# Designing a minibinder for a Mesorhizobium DUF982 protein

A lone tyrosine stands out among the many acidic side chains at a largely helical site on the target, a DUF982 domain-containing protein from Mesorhizobium. The binder is a 92-residue minibinder. Every structure and binding effect here is computed rather than measured.

Target sequence: MTTDTFSEVVFVEDAPFGVRSVGSVMDAIEFLEEWPVERRGGLHMDASEKCCAAYDGRCPVEVARKAFASWARRIGIYACAPPSAPLLEDGDNTRIVKFADA

Starting binder: PLSPEEQADADEFFALAREFLAENPEFDLGWSDAEYREMLRERFLPSYLAQRRAGRLAGMSEEEIRDAVRRRLGILIKVLYRKQQRRRAAAQ

Modelled complex:
Amino acid sequence: MTTDTFSEVVFVEDAPFGVRSVGSVMDAIEFLEEWPVERRGGLHMDASEKCCAAYDGRCPVEVARKAFASWARRIGIYACAPPSAPLLEDGDNTRIVKFADA
Amino acid sequence: PLSPEEQADADEFFALAREFLAENPEFDLGWSDAEYREMLRERFLPSYLAQRRAGRLAGMSEEEIRDAVRRRLGILIKVLYRKQQRRRAAAQ
């Protein structure tokens, strides 16, 4: 796989910053790594492994997108596209947020 | 705080990170050794210990586990580099 772009952007709640657009494998890895270490569960590990494998070309990008979306749904942060289409292009997000484990 | 065994594991992660950067200097974050050790200890060590346990239960050799950890560490350094580059671009 020569590209890490998702076929469809995954939107996630990134409170207090609003909805975050996760449009690539690398975007997903970045978000997963920002997630609090003490709140990481089995689905976080699975999504991380699949996204890293996709980055290396060892599994399909769509498998990684689905794993990331599944994790986001399990922990309750999966979101629809924002009504006013704001773009969260700022990558300097150092916030640690407590959510339910997956 | 780290136990002596956890500190040894953290030193191993640090050594792997130094190897990656020696081979791939374009991803140098400009961090001190202390900054790298803190990031590895705080963010990566719990996952590394879990990954080693899972690998051993699955029958992976120590070399196979080390190779998998090395690949993931390289990707994570690239993630940190990407964030730093974005931060620098935003500051201009």
């Amino acid at each position: 796989m020569t590209t890490d772009t998702f076929s469809e952007v995954v939107f996630v709640e990134d409170a207090p910053f609003g909805v975050r657009s996760v449009g690539s494998v690398m975007d997903a890895i970045e978000f997963l790594e920002e997630w609090p270490v003490e709140r990481r569960g089995g689905l976080h590990m699975d999504a991380s492994e699949k996204c890293c494998a996709a980055y290396d070309g060892r599994c399909p990008v769509e498998v990684a997108r689905k794993a990331f979306a599944s994790w986001a749904r399990r922990i309750g942060i999966y979101a629809c596209a924002p009504p006013s289409a704001p773009l969260l292009e700022d990558g300097d997000n150092t916030r640690i947020v407590k959510f339910a484990d997956a | 705080p780290l136990s002596p065994e956890e500190q040894a594991d953290a030193d191993e992660f640090f050594a792997l990170a130094r190897e990656f950067l020696a081979e791939n200097p374009e991803f140098d974050l400009g961090w001190s050794d202390a900054e790298y050790r803190e990031m590895l200890r705080e963010r990566f060590l719990p996952s590394y210990l879990a990954q080693r346990r899972a690998g051993r239960l699955a029958g992976m050799s120590e070399e196979e586990i080390r190779d998998a950890v090395r690949r993931r560490l390289g990707i994570l350094i690239k993630v940190l580099y990407r964030k730093q580059q974005r931060r620098r671009a935003a500051a201009q």

All mutations are in the binder, and target residues are labelled as such. Each variant is compared with the working design, the best one so far.

## K to R at positions 78 and 83

What happens when two lysines on helix 3 become arginines?

Prediction: A predicted loss. R78 rests against target Y55, which K78 only grazes. R83 lies against target E30 and E34 but lacks the lysine's salt bridge to the latter, a loss that may outweigh the added packing.

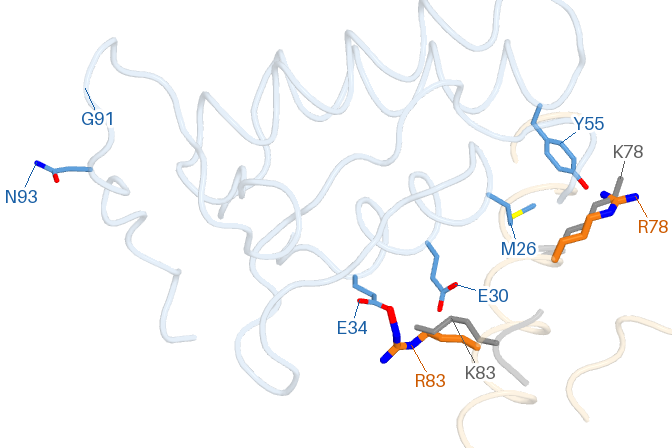
K to R at positions 78 and 83, with old side chains gray, new ones orange, and target residues including M26, E30, E34 and Y55 blue. In every panel, a dashed line is a polar contact in that particular model; the text counts only contacts that most of the models share.

## R to H at position 82, K to R at position 83

How does a histidine followed by an arginine fare on helix 3?

Prediction: It is predicted to bind far more weakly. H82 still touches target M26 but gives up R82's hydrogen bond to that backbone and its salt bridges to target D27 and E30, perhaps because histidine is shorter and mostly neutral. Although R83 pairs with target E30 and E34, the pose shifts and I75 leaves target I29.

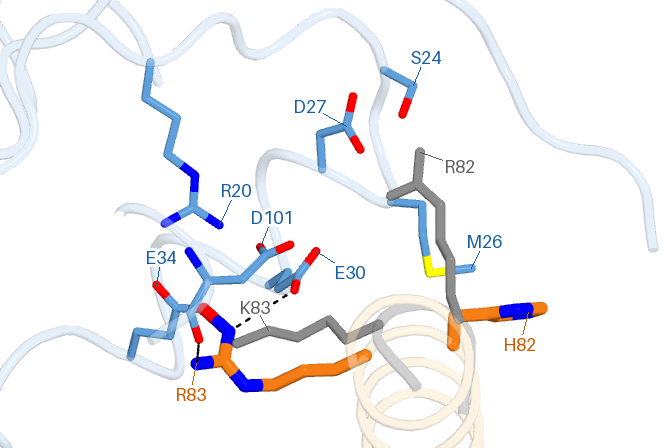
R to H at position 82 and K to R at position 83, near target M26, D27, E30 and E34.

## I to W at position 75, R to I at position 86

What follows from adding bulk and removing a charge on helix 3?

Prediction: A large predicted loss, with no reliable bound structure. In the working design, I75 nestles against target I29, C52 and Y55, and R86 forms a salt bridge with target E30. Tryptophan may be too big for that patch, and isoleucine cannot form an ion pair.

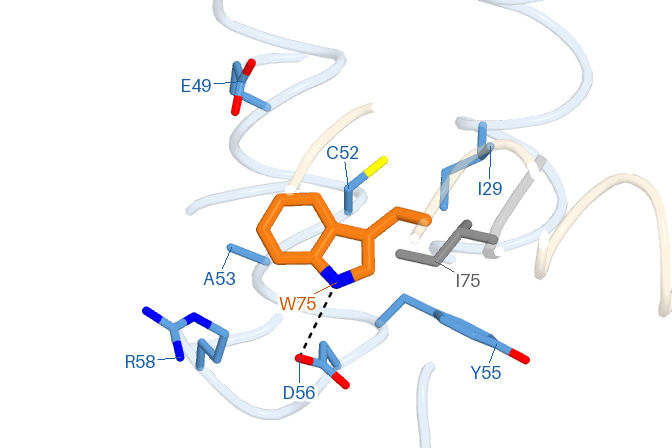
I to W at position 75, near target I29, C52 and Y55.

## F to Y at position 44, S to D at position 47

What do an extra hydroxyl and an acid do on helix 2?

Prediction: They are predicted to be harmless, but bring no gain. Y44 keeps the ring's contact with target E33 and adds a hydrogen bond to it. D47 forms a salt bridge with target R40, which serine scarcely reaches. The cost of shedding water may offset these bonds. The starting binder remains the working design.

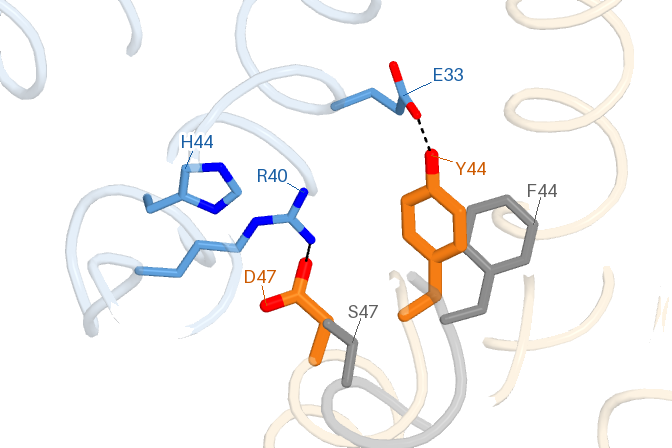
F to Y at position 44 and S to D at position 47, near target E33, R40 and H44.

## R to F at position 72, R to N at position 82

What if two arginines on helix 3 become neutral residues?

Prediction: The variant badly underperforms in silico and cannot be placed with confidence. It removes R72, which pairs with target E33 and touches target C52, along with R82's charge beside target D27 and E30. This acidic surface plausibly favors positive partners.

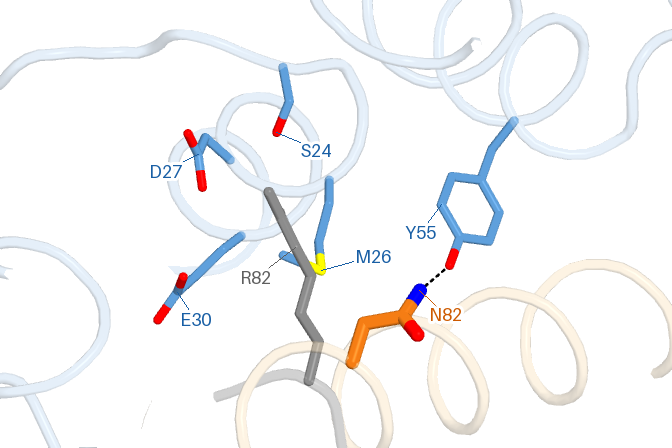
R to N at position 82, near target M26, D27 and E30.

## A to P at position 50, Q to I at position 51

How do proline and isoleucine fare side by side on helix 2?

Prediction: A predicted gain. P50 settles against target M45, which alanine only brushes, while neither Q51 nor I51 holds a lasting contact. Nonpolar packing on the methionine may help, though the mutations are not tested separately. Both enter the working design.

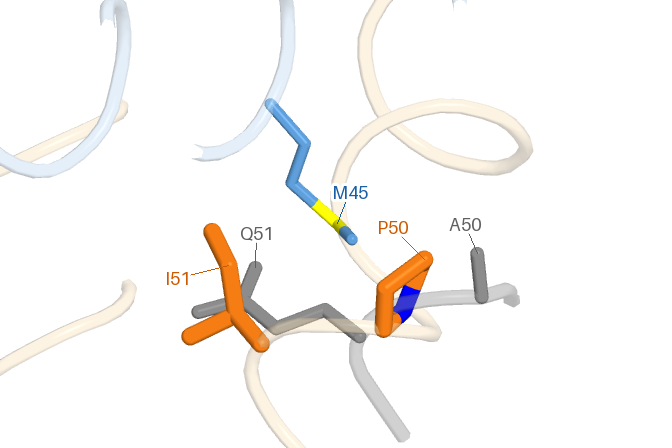
A to P at position 50 and Q to I at position 51, near target M45.

## R to K at positions 43 and 82

Can lysine stand in for arginine on helices 2 and 3?

Prediction: The exchange is predicted to be harmful. R43 bonds to both the backbone and side chain of target E33, which K43 hardly reaches. K82 retains contact with target M26 and D27 but loses the backbone hydrogen bond and the bridge to target E30. Arginine's longer, forked side chain may offer more than charge alone.

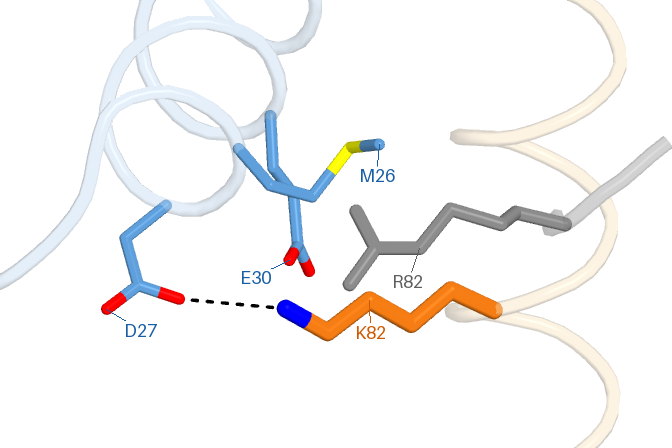
R to K at position 82, near target M26, D27 and E30.

## R to N at position 72, K to H at position 83

What comes of two shorter polar side chains on helix 3?

Prediction: A large predicted loss, and no dependable pose. In the working design, R72 lies against target C52, while K83 touches target E30 and pairs with target E34. Reduced reach and positive charge are plausible causes.

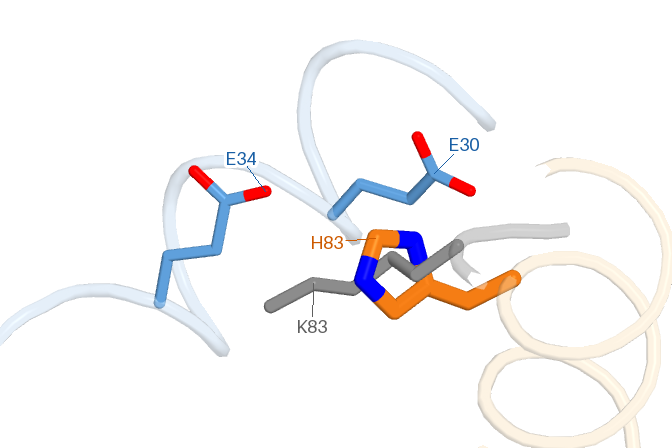
K to H at position 83, near target E30 and E34.

## R to A at position 43, R to N at position 71

What if helices 2 and 3 each give up an arginine?

Prediction: Modelled binding is essentially unchanged, and the working design stays. A43 drops the bonds to target E33. N71 trades a salt bridge with target D56 for a hydrogen bond and removes a positive charge from beside target R58. Relieved repulsion may balance the losses, or both arginines may contribute little.

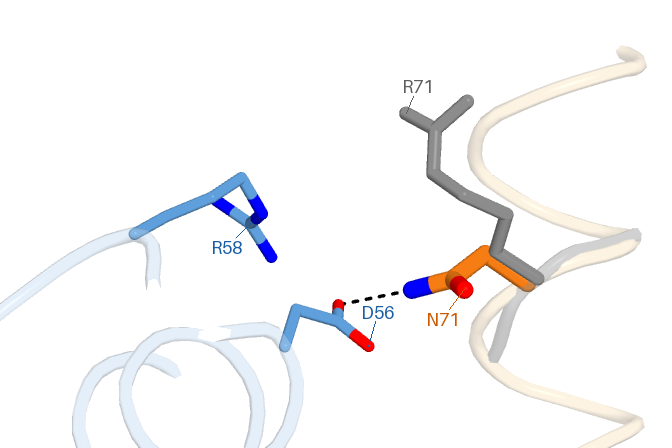
R to N at position 71, near target D56 and R58, with the old binder overlaid on the new pose.

## I to A at position 75, R to V at position 82

How does helix 3 respond to two smaller nonpolar residues?

Prediction: The variant is predicted to bind more weakly, in a different pose. Position 75 moves from target I29, C52 and Y55 to target E33 and E34. V82 touches target M26 and Y55 without any of arginine's polar bonds. The original pair probably helps set the helix's placement.

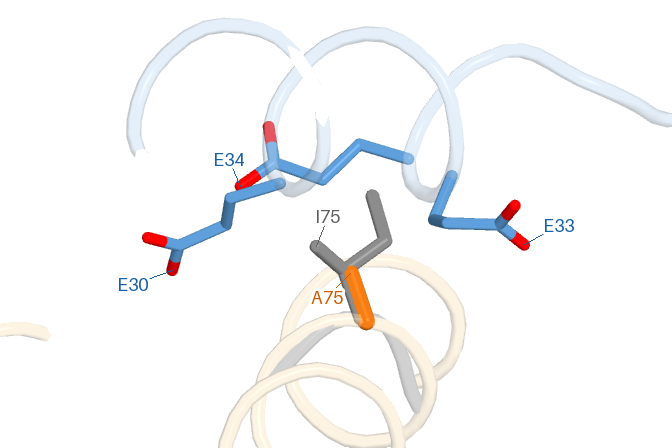
I to A at position 75, near target E30, E33 and E34, with the old binder overlaid on the new pose.

## V to H at position 79, R to M at position 82

What do histidine and methionine do one turn apart on helix 3?

Prediction: They are predicted to be very harmful, leaving the pose uncertain. V79 fits against target M26, I29 and E30, where a larger polar ring may sit poorly. Methionine has much of R82's length but cannot form its salt bridges.

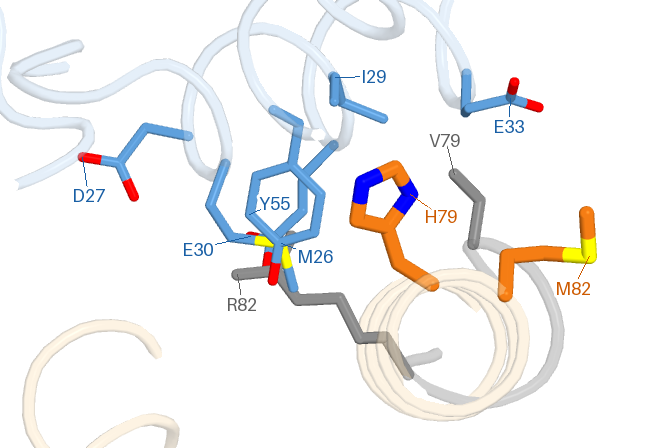
V to H at position 79 and R to M at position 82, near target M26, D27, I29 and E30.

## R to D at position 71, I to L at position 75

What if a charge reversal accompanies a change in branching on helix 3?

Prediction: A large predicted loss, with no trustworthy complex. R71's salt bridge partner, target D56, would now face another acid. Leucine may also fit target I29, C52 and Y55 differently from isoleucine. Either mutation could be responsible.

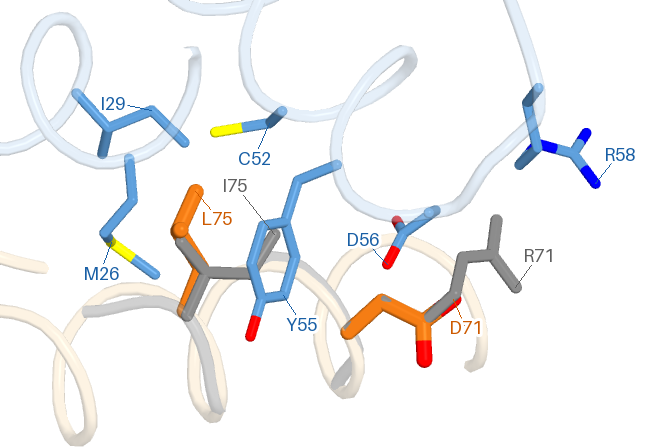
R to D at position 71 and I to L at position 75, overlaid on the earlier pose near target I29, C52, Y55, D56 and R58.

## S to D at position 47, I to A at position 51

How does aspartate fare on helix 2 with alanine one turn away?

Prediction: The pair underperforms sharply in silico, and no clear pose emerges. In the working design, S47 hydrogen-bonds to target R40 and I51 has no regular partner. Since D47 is tolerated alongside Y44, the surrounding sequence may matter, but the contacts do not explain the result.

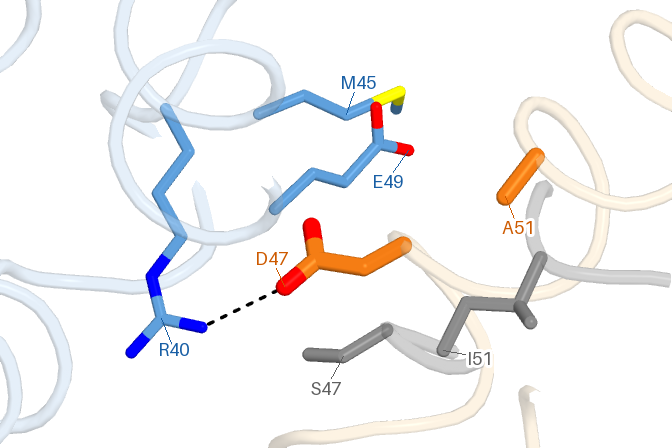
S to D at position 47 and I to A at position 51, near target R40, M45 and E49.

## I to Q at position 51, L to Y at position 80

What happens when glutamine returns to helix 2 and tyrosine joins helix 3?

Prediction: The variant outperforms the working design in silico and replaces it. Unlike I51, Q51 rests on target M45, taking over from P50, and R43 gains contact with target V37. Neither L80 nor Y80 consistently touches the target, so the tyrosine's share is unclear.

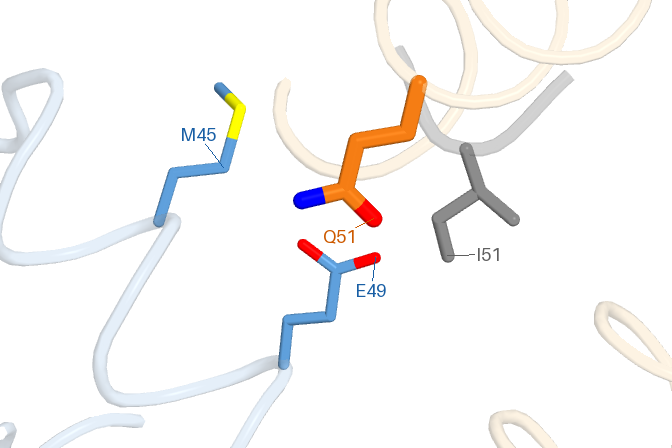
I to Q at position 51, near target M45 and E49.

## Y to R at position 80, K to R at position 83

What do two more arginines on helix 3 bring?

Prediction: A predicted loss. R80 only skims target E33, little more than the tyrosine does. R83 loses lysine's packing on target E30 and bridge to target E34, and R82 stops packing against target D27. Extra positive charge alone appears insufficient.

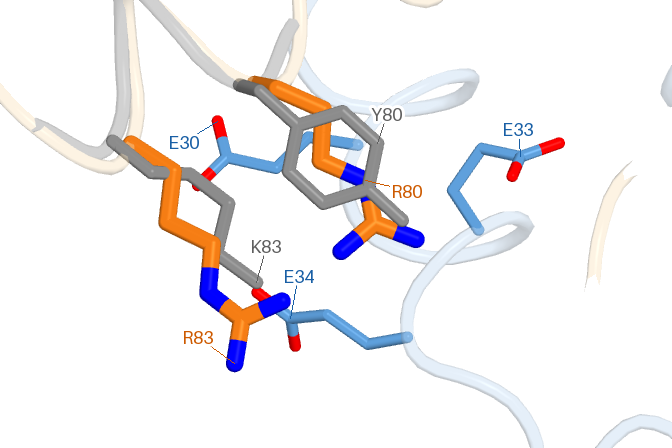
Y to R at position 80 and K to R at position 83, near target E30, E33 and E34.

## R to N at position 43, V to I at position 79

What if a side chain shrinks on helix 2 while another grows on helix 3?

Prediction: Weaker binding is predicted. I79 adds target M26 to valine's current contacts with target I29 and E30. N43, however, loses the hydrogen bonds to the backbone of target E33 and W35 and the contact with target V37. Since A43 is tolerated alongside N71, losing arginine may not be the whole explanation.

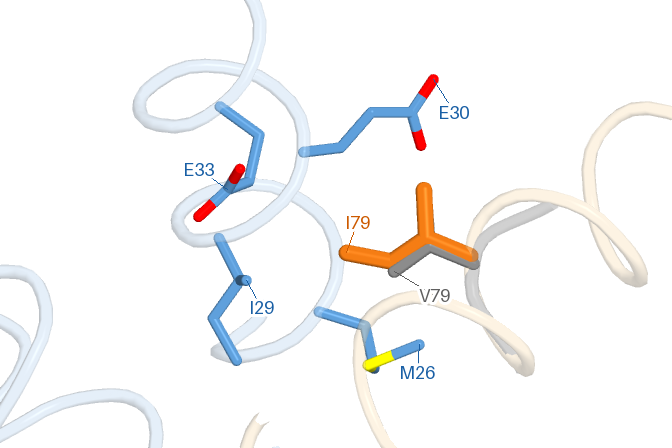
V to I at position 79, near target M26, I29, E30 and E33, with the old binder overlaid on the new pose.

## S to D at position 47, Q to R at position 51

How do opposite charges fare one turn apart on helix 2?

Prediction: The variant is predicted to bind more tightly. D47 turns serine's hydrogen bond with target R40 into a salt bridge, despite lying near target E33. R51 keeps the contact with target M45 and adds a bridge to target E49. Elsewhere, Y80 meets target E33 and R72 leaves target C52. Matching both charges plausibly helps, and both mutations are carried forward.

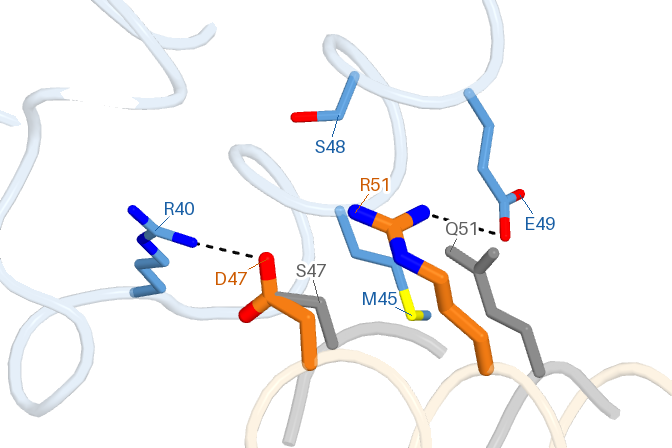
S to D at position 47 and Q to R at position 51, near target R40, M45, S48 and E49.

## W to Y at position 31, I to M at position 77

What comes of a smaller ring in a loop and a methionine on helix 3?

Prediction: A large predicted loss. Neither position holds a target contact before or after, suggesting an indirect effect on the binder's shape. R43 loses its salt bridge to target E33, D47 its packing on target R40, and I75 its contact with target I29. New bonds from R72 to target E33 and S48 apparently do not compensate.

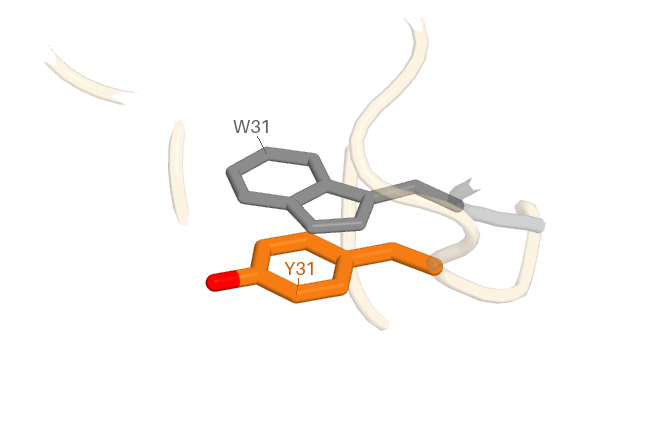
W to Y at position 31, with no target residue near enough to draw.

## W to Y at position 31, P to A at position 50

How does the same loop mutation fare with alanine restored on helix 2?

Prediction: It is predicted to bind far more weakly. Y31 stays off the interface, and A50 loses proline's faint touch on target M45. R72 again gains bonds to target E33 and S48, while R43 loses its bonds to target E33 and W35. The shared loop mutation suggests that W31 supports the fold, though it is never changed alone.

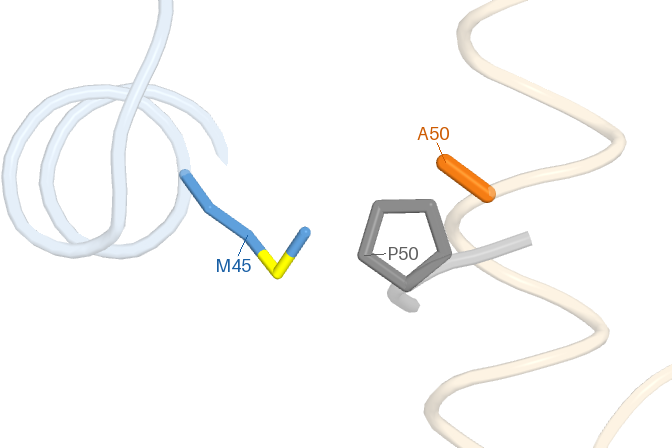
P to A at position 50, near target M45.

## What does this target want from a binder?

The best design far outperforms the starting binder in silico, with a confidently modelled interface. It carries S to D at position 47, A to P at position 50, Q to R at position 51 and L to Y at position 80.

Final binder: PLSPEEQADADEFFALAREFLAENPEFDLGWSDAEYREMLRERFLPDYLPRRRAGRLAGMSEEEIRDAVRRRLGILIKVYYRKQQRRRAAAQ

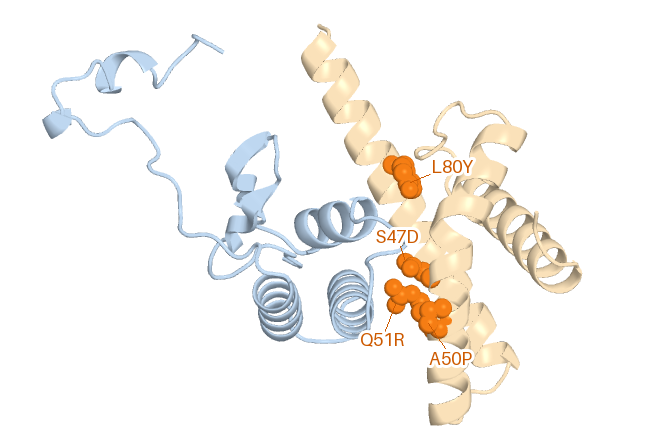
The final complex, with the target pale blue, the binder pale orange, and side chains that differ from the start as orange spheres.

On helix 3, the predictions favor compact, branched nonpolar side chains: I75 against target I29, C52 and Y55, and V79 against target M26, I29 and E30. Beside them, positive residues meet the target's acids. R82 reaches target D27, E30 and the M26 backbone, K83 pairs with target E34, and R86 with target E30. Y80 offers target E33 a ring and a hydrogen bond.

On helix 2, they favor an acid at position 47 facing target R40, together with a long basic residue at position 51 spanning target M45 and E49. P50 is retained, and R43 bonds to the backbone of target E33 and W35.

Because mutations come in pairs, individual roles remain inferences. Still, the predictions argue against replacing R72 or R82, exchanging K83 even for arginine, reshaping I75 or V79, and assuming that a residue away from the interface, such as W31, is free to change.